# Sequence edits at the interface of an antibody Fv and GreA

The binder, an antibody Fv, covers a surface formed by helices, a short strand and neighbouring loops on the transcription elongation factor GreA of Dehalococcoides mccartyi. Acidic and basic side chains lie there among aromatic and aliphatic ones. All structures and outcomes described here are computed predictions, and none has been tested by experiment.

Target sequence: MVEKIPMTASGYKKLEDELSTLKVKRIDVIEEMRLAAMDKDMRENAPYHAAKEQRGQIEGRIKEIEHELKYADVSEYTDTNTSKVNMGSTVKLRDPKNGECCTYTLVSPKEIEPLKGKISASSPIGKAVFNRNKGEQIEIEVPSGTLQYIIEDISF

Starting design: VH: EVQLVQSGAEVKKPGESLKISCKGSGYTFTVWWIGWVRQMPGKGLEWMGYIWPFDSDTRYSPSFQGQVTISADKSISTAYLQWSSLKASDTAMYYCAKQRYSNRPFDYWGQGTLVTVSS VL: DIVMTQSPDSLAVSLGERATINCKSSQSVLYSSNMKNYLAWYQQKPGQPPKLLIYHASTRESGVPDRFSGSGSGTDFTLTISSLQAEDVAVYYCQQYYSTPYTFGQGTKVEIK

Computed backbone of the complex, before any changes:
């Protein structure tokens, strides 16, 4: 089955608002193209080509947003609901063997930045920490074996 | 306010074609899955299929695949359920309904369209 | 296909008493990545379309009275009406939306005793 796209309710709302804005901009750009095309004396119609290029960008973004909304898996959790790891949480993981810590933030697929610790809920780390409490020990399966961590802190 | 308004009741004979409609309002029609649900007289609810109006991605219950056509015209915020040749067994109440998100059930329902097929 | 089975088929309950409706799915409807059960409860009053009461097995839809509650996980689910009111006379359906085709239970008719 097509994989669902995790996001927050606020993330979903932002996409809806962007889509609404883009649909208005699309109407304006199509009118700019129509008006530019009415000047039959222009061989190189720079205004027409500029508007056509802008329309292509708008249509492409509209399609992208529609796809994300089509398969959205929306969480109702908020920042004030911090007892368990959820979308938007930042988790601090401690390796019990050596005391070293690492920090990850659960974000929607569009916001993934692995080198900055922004990961999806469907990643190995994301799956292991999701819906867990502070102080729980978790296991993360990686190709090299099983890693164990303790959830040191949960924040937003 | 979100509303789904269906076309009026129909009385038809076997073999006739029919297209019933479901018009959405109150917000962005193209970003909601619109489903059709059958309820035969005195019976329960049966999911027939749904459509994503933006790209017309349509999915059917196996029980209804090839028996009906689900379509949409996003320019007028309307979904359709269509038969090419009605049977007496198609006599039922037909509801349209929408999902709020892909991980939610149907949160708004149309008022229903009663289709009666008799000779 | 996931088969949804409700029990009982009908239920007569005195006004103000507790009504309990069970729903069993032939397969788990628990989506492991978010730990949500993709199960809904609907109310259908005579002559009206269905109305969503509960989604994700236990979350009340906005505007639904507190006397309606849902519980259960995996394959076994329960709708409870803690204090039956006259306006609760209806047929109640469970529905899975875990995978297509979506399927409903056969319905449970609730009446005043």
């Amino acid at each position: 089955m097509v994989e669902k796209i995790p996001m927050t309710a606020s993330g979903y709302k932002k996409l809806e608002d962007e889509l609404s804005t883009l649909k208005v901009k699309r109407i304006d750009v199509i009118e700019e193209m129509r008006l530019a095309a009415m000047d039959k004396d222009m061989r190189e119609n720079a205004p027409y080509h500029a508007a056509k290029e802008q329309r292509g960008q708008i249509e492409g973004r509209i399609k992208e947003i529609e796809h994300e909304l089509k398969y959205a898996d929306v969480s109702e959790y908020t920042d004030t609901n911090t007892s368990k790891v959820n979308m938007g949480s930042t988790v601090k993981l401690r390796d019990p063997k050596n005391g070293e810590c690492c920090t990850y933030t659960l974000v929607s697929p569009k916001e993934i930045e692995p080198l900055k610790g922004k990961i999806s809920a469907s990643s190995p780390i994301g799956k292991a920490v999701f819906n867990r409490n502070k102080g729980e020990q978790i296991e993360i399966e990686v190709p090299s074996g099983t890693l164990q961590y303790i959830i040191e802190d949960i924040s937003f | 306010e979100v509303q789904l308004v269906q076309s009026g009741a129909e009385v038809k004979k076997p073999g006739e074609s029919l297209k019933i409609s479901c018009k959405g309002s109150g917000y962005t029609f193209t970003v909601w899955w619109i489903g059709w649900v059958r309820q035969m007289p005195g019976k329960g609810l049966e999911w027939m299929g749904y459509i994503w109006p933006f790209d017309s991605d349509t999915r059917y219950s196996p029980s209804f695949q090839g028996q009906v056509t689900i379509s949409a015209d996003k320019s007028i915020s309307t979904a359709y359920l269509q038969w090419s040749s009605l049977k007496a067994s198609d006599t039922a109440m037909y509801y349209c309904a929408k999902q709020r998100y892909s991980n939610r059930p149907f949160d708004y329902w149309g008022q229903g369209t009663l289709v009666t097929v008799s000779s | 296909d996931i088969v949804m089975t409700q029990s009982p088929d009908s239920l007569a309950v005195s006004l103000g008493e507790r009504a309990t409706i069970n729903c069993k799915s032939s397969q788990s409807v628990l989506y492991s990545s978010n730990m949500k059960n993709y199960l809904a409860w609907y109310q259908q009053k005579p002559g009206q379309p269905p109305k969503l009461l509960i989604y994700h097995a236990s979350t009340r839809e906005s505007g639904v009275p507190d006397r309606f509650s849902g519980s259960g996980s995996g394959t076994d689910f329960t709708l409870t009406i803690s204090s039956l009111q006259a306006e609760d006379v209806a047929v109640y359906y469970c529905q899975q939306y875990y995978s297509t085709p979506y399927t409903f239970g056969q319905g449970t008719k609730v009446e005043i005793k």

Binder residues carry the prefix VH or VL and are numbered sequentially along each chain, not by an antibody scheme. Residues without a prefix belong to the target.

In the starting design, VH W33, VH W52, VH D55 and VH D57 surround the helical target residue K70. CDR-H3 follows the strand from A72 to V74 and reaches E76, while CDR-L1 meets K4 and D73.

## Trial 1. VH W32->F

The VH W32->F variant is predicted to bind the target less well than the starting design. The original CDR-H1 tryptophan makes no consistent contact with GreA, and the complex with the smaller phenylalanine cannot be modelled reliably. The contacts therefore do not explain the loss, and the starting design stays in place.

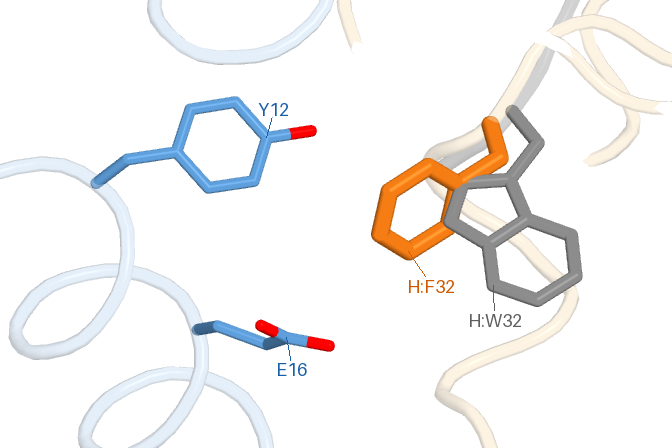
VH W32->F near target Y12 and E16, with the old side chain in gray, the new one in orange and target residues in blue. In every panel, a dashed line is a polar contact in that particular model; only those that persist from model to model count as bonds in the text.

## Trial 2. VH N103->W

The computed outcome of VH N103->W is a loss in target engagement. In CDR-H3, the asparagine rests against D73 and hydrogen bonds to it and to the backbone of V74. The tryptophan variant has no dependable placement. A bulky indole probably cannot reproduce the bonds that a compact amide makes along the strand. The edit is dropped.

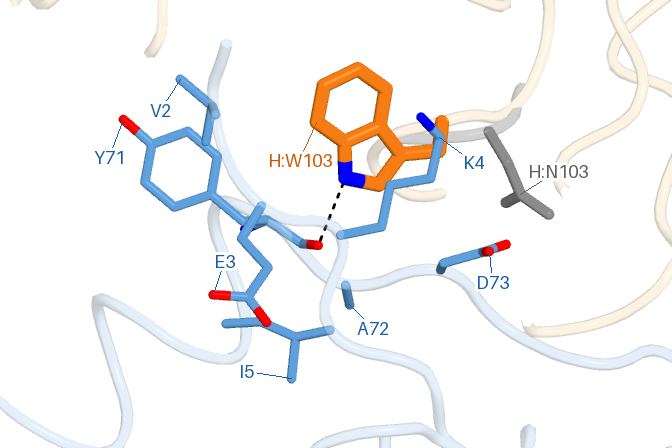
VH N103->W with target residues V2 to I5 and Y71 to D73.

## Trial 3. VH W32->Y

With VH W32->Y, the complex is expected to form more readily. Where tryptophan has no stable partner, tyrosine lies against the helical residues Y12 and E16 and hydrogen bonds to E16. Nearby, VH T28 also bonds to E16 and the backbone of VH V31 bonds to Y12, although VH F54 loses touch with K63.

Phenylalanine has the same ring and fares worse, which suggests that the hydroxyl, a good donor to a carboxylate, makes the difference. This variant becomes the best design so far.

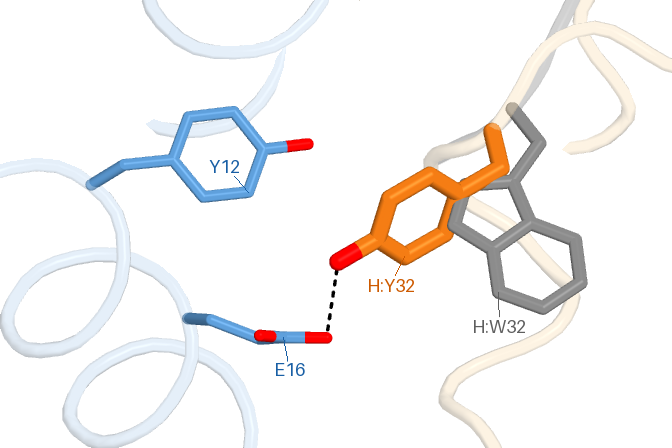
VH W32->Y beside target Y12 and E16.

## Trial 4. VH W33->M

The VH W33->M variant is predicted to bind far worse than the best design so far. This CDR-H1 tryptophan lies against K70, and with methionine the binding mode becomes uncertain. A broad, rigid ring is a good surface for the hydrocarbon stem of a lysine, and a flexible thioether is plausibly a poor substitute. Tryptophan is retained.

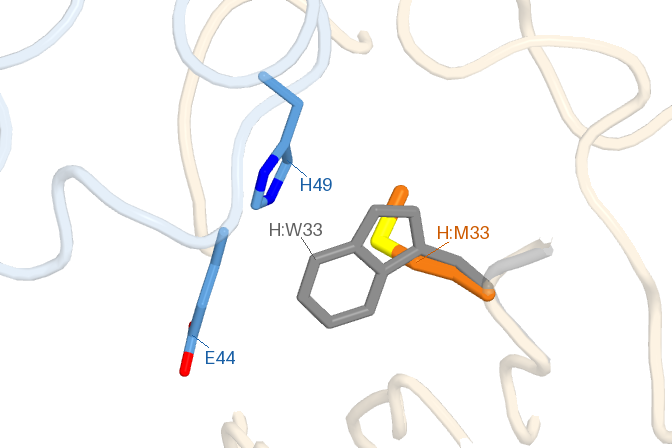
VH W33->M with target E44 and H49, the old binder superposed on the new pose.

## Trial 5. VH F54->N and VL S33->K

Together, VH F54->N and VL S33->K leave modelled engagement about unchanged. In CDR-H2, phenylalanine contacts I62 and E66, whereas asparagine keeps only E66 and adds a hydrogen bond to it. In CDR-L1, serine grazes F130, and lysine finds no lasting partner.

Elsewhere, VL K36 and VL Y38 gain contact with D79 and M1, respectively, while hydrogen bonds from VH T30 to K23 and from VH W52 to E66 disappear. These gains and losses may offset each other. Neither edit is carried forward.

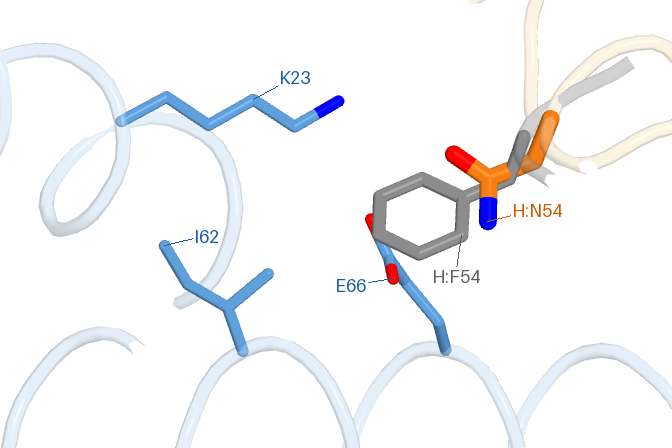
VH F54->N among target K23, I62 and E66.

## Trial 6. VH F54->G and VL M35->D

After VH F54->G and VL M35->D, the complex is predicted to form more readily. Glycine gives up the ring's packing against I62 and E66 and only brushes E66. In CDR-L1, a methionine with marginal contact to N131 becomes an aspartate that forms a salt bridge with K84.

Target E66 loses its hydrogen bond to VH W52 but gains one to VH T30, meets VH V31, and no longer lies close to the like charge of VH D55. VL Y55 also bonds to E76. Either the new charge pair or the rearrangement around E66 could account for the gain, and the trial does not separate them. Both edits enter the best design so far.

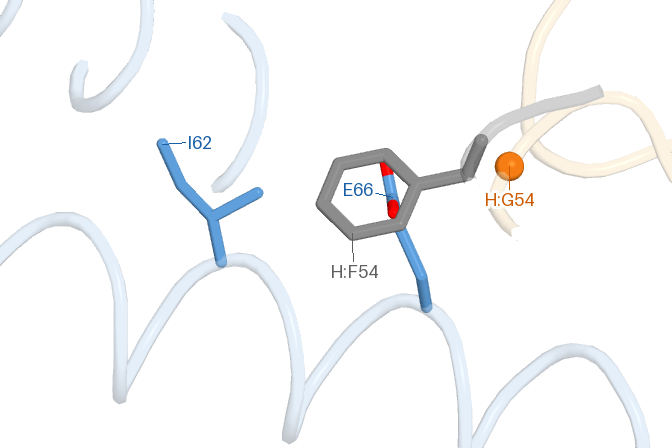
VH F54->G next to target I62 and E66.

## Trial 7. VH Y101->W

The VH Y101->W variant is expected to bind about as well as the best design so far. The CDR-H3 tyrosine sits on Y12 and V74, and tryptophan covers both and extends to A9. However, VH N103 loses its hydrogen bonds to D73 and the V74 backbone, and VL Y55 loses its bond to E76. The added nonpolar contact seems to come at the expense of polar ones, and tyrosine stays.

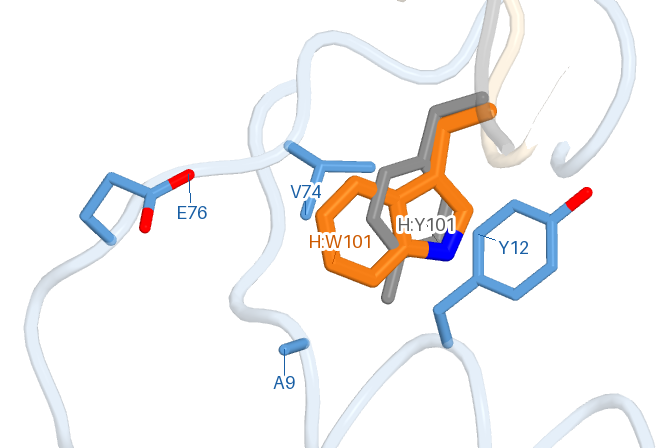
VH Y101->W with target A9, Y12, V74 and E76.

## Trial 8. VH W33->F and VH G54->F

The predicted result of combining VH W33->F with VH G54->F is a large loss in engagement. The first edit shrinks the ring that supports K70, and the second returns bulk beside E66. No trustworthy arrangement of the complex emerges, so the new contacts are unknown. The result is consistent with a need for tryptophan at VH 33, as in trial 4, but either edit could contribute. Both are discarded.

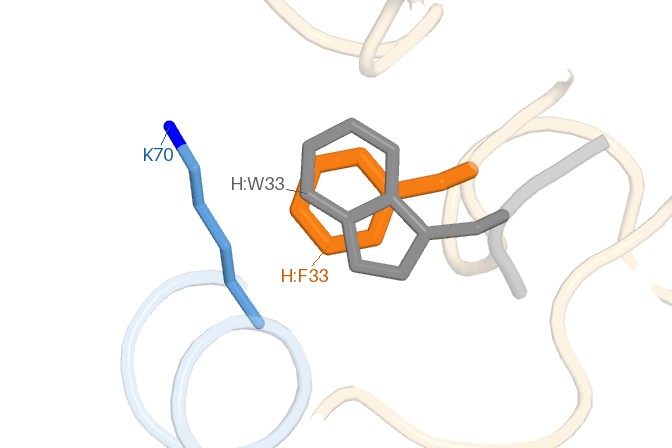
VH W33->F beside target K70.

## Trial 9. VH G54->F and VH D55->N

With VH G54->F and VH D55->N, the complex is computed to form far less readily. Before these CDR-H2 edits, glycine lightly touches E66 and aspartate forms a salt bridge with K70. Afterwards the binder cannot be positioned with confidence. Neutral asparagine cannot preserve the charge pair, which is a plausible cause, although its effect is not separated from that of the phenylalanine. Neither edit is kept.

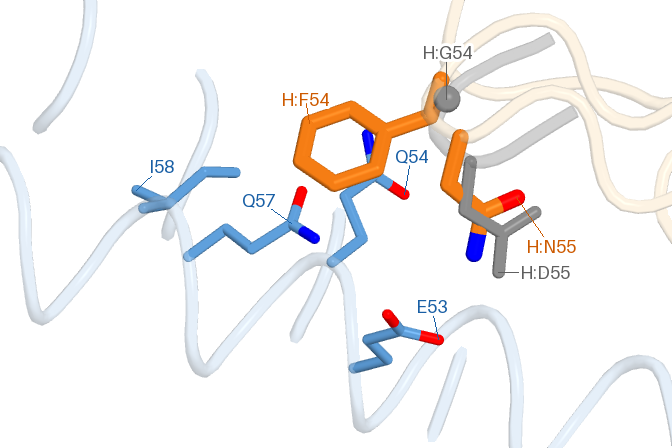
VH G54->F and VH D55->N with target E53, Q54, Q57 and I58, the old binder superposed on the new pose.

## Trial 10. VH V31->R

The VH V31->R variant has far weaker predicted binding. Valine in CDR-H1 fits among E16, E66 and L69, with its backbone bonded to Y12. Arginine instead forms a salt bridge with E16 and a hydrogen bond to S20, and the binder shifts on the target.

New hydrogen bonds reach Y71 and the A72 backbone, but VH T28 releases E16 and VH T30 loses its bond to K23. The long side chain appears to disturb the fit by more than a favorable charge pair can repay. The edit is dropped.

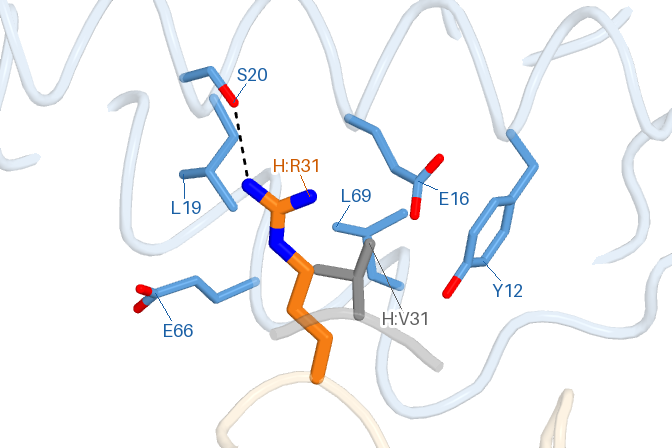
VH V31->R among target Y12, E16, L19, S20, E66 and L69.

## Trial 11. VH V31->T

The modelled outcome of VH V31->T is a large improvement in engagement. Threonine keeps the backbone bond to Y12 and the packing against E16 and L69, gives up contact with E66, and adds a hydrogen bond to E16. It is branched like valine and similar in size, so it probably supplies a donor to the carboxylate without crowding the site.

Hydrogen bonds also appear from VH W33 to the K70 backbone, VH W52 to E66 and VH R59 to Y71, while those from VH T28 to E16 and VH T30 to K23 are lost. The edit joins the best design so far.

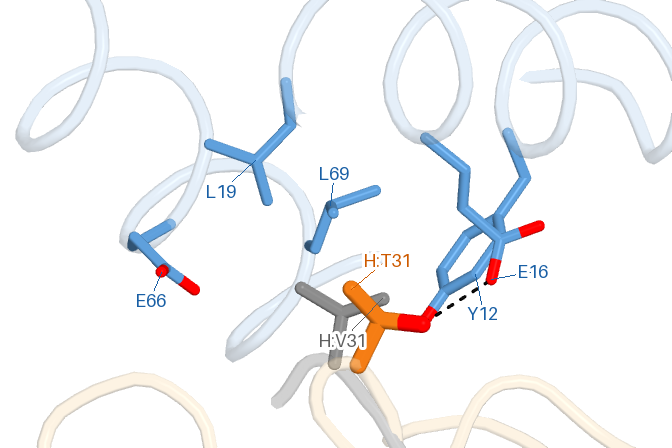
VH V31->T among target Y12, E16, L19, E66 and L69.

## Trial 12. VH T28->Y and VH N103->F

After VH T28->Y and VH N103->F, the complex is expected to form less readily. In CDR-H1, threonine only skims E16, whereas tyrosine lies against E16 and S20 and bonds to D17. In CDR-H3, phenylalanine contacts K4, Y71, A72 and D73 but forfeits the asparagine's hydrogen bonds to D73 and the V74 backbone.

Among other changes, VL K36 gains a salt bridge with D73, while VH W33 and VH W52 lose their bonds to the K70 backbone and E66. Taken with trial 2, this points to the missing amide at VH 103, though the effect of VH T28->Y alone is unknown. Both edits are set aside.

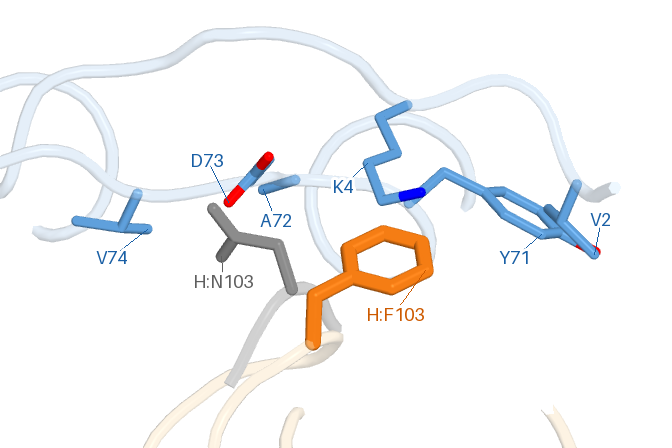
VH N103->F with target V2, K4 and Y71 to V74.

## Trial 13. VH G54->M

The VH G54->M variant is predicted to bind far worse. Glycine makes only glancing contact with K23 and E66, while methionine settles against E66. VH W52 loses its bond to that glutamate, VH W33 its bond to the K70 backbone, and VH T31 its packing against E16. New contacts with A72 and E76 do not compensate. A large nonpolar side chain here seems to unsettle its neighbours, and glycine is retained.

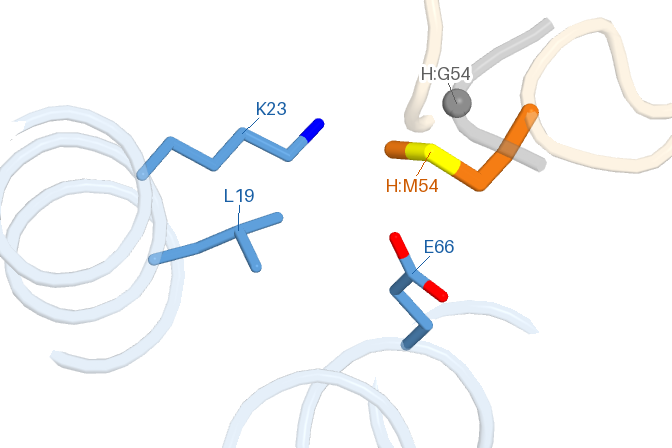
VH G54->M near target L19, K23 and E66.

## Trial 14. VH T31->W

The computed outcome of VH T31->W is a large loss in engagement. Threonine bonds to E16 and, through its backbone, to Y12, and also contacts L69. The tryptophan variant yields no reliable binding geometry. As with arginine, the side chain is probably too large for a site that accommodates valine and threonine. The edit is not kept.

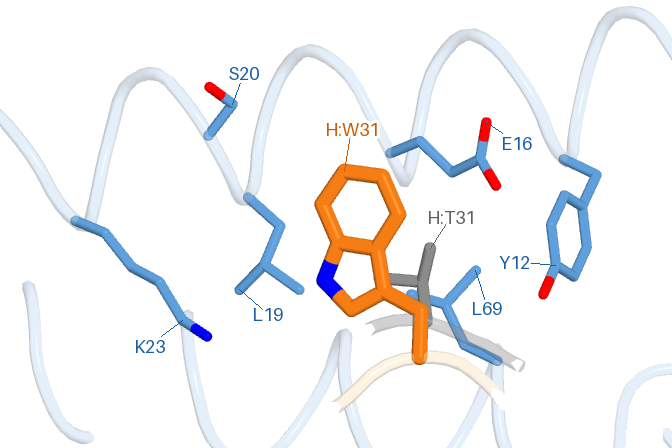
VH T31->W among target Y12, E16, L19, S20, K23 and L69.

## Final design and interface preferences

The best design overall is that of trial 11, which carries VH V31->T, VH W32->Y, VH F54->G and VL M35->D. Its predicted binding is far better than that of the starting design, and its interface is modelled with confidence.

Final design: VH: EVQLVQSGAEVKKPGESLKISCKGSGYTFTTYWIGWVRQMPGKGLEWMGYIWPGDSDTRYSPSFQGQVTISADKSISTAYLQWSSLKASDTAMYYCAKQRYSNRPFDYWGQGTLVTVSS VL: DIVMTQSPDSLAVSLGERATINCKSSQSVLYSSNDKNYLAWYQQKPGQPPKLLIYHASTRESGVPDRFSGSGSGTDFTLTISSLQAEDVAVYYCQQYYSTPYTFGQGTKVEIK

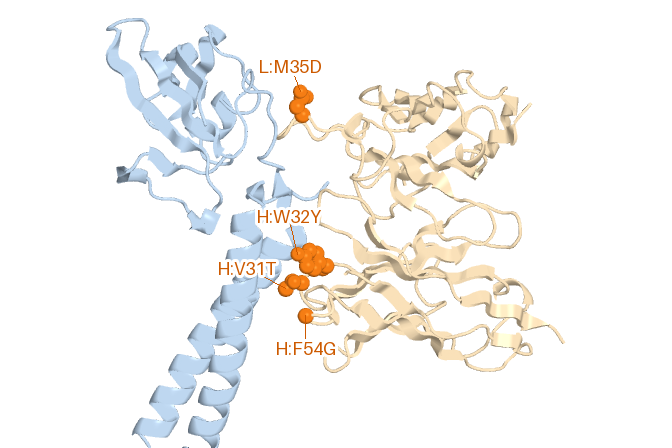
The whole final complex, with the target in pale blue, the binder in pale orange and side chains that differ from the start as orange spheres.

Opposite target Y12 and E16, the predictions favor hydroxyl groups: a compact threonine at VH 31 and a tyrosine at VH 32. Around K70, they favor keeping tryptophan at VH 33 within a cluster completed by VH W52, VH D55 and VH D57. Of those three, only VH D55 is varied, and only in a paired edit. Glycine is preferred at VH 54, beside E66.

Along the strand, the predictions favor an amide at VH 103 that bonds to D73 and the V74 backbone, while either tyrosine or tryptophan serves at VH 101. Aspartate is compatible with VL 35, but its own contribution is unresolved, and in the final model it bonds to N131 rather than K84.

The predictions disfavor long or bulky residues at VH 31, phenylalanine at VH 32, smaller replacements for VH W33, methionine at VH 54, aromatic rings at VH 103 and, less certainly, loss of the charge at VH 55. On this surface they generally favor well-fitted hydrogen-bonding groups over added bulk.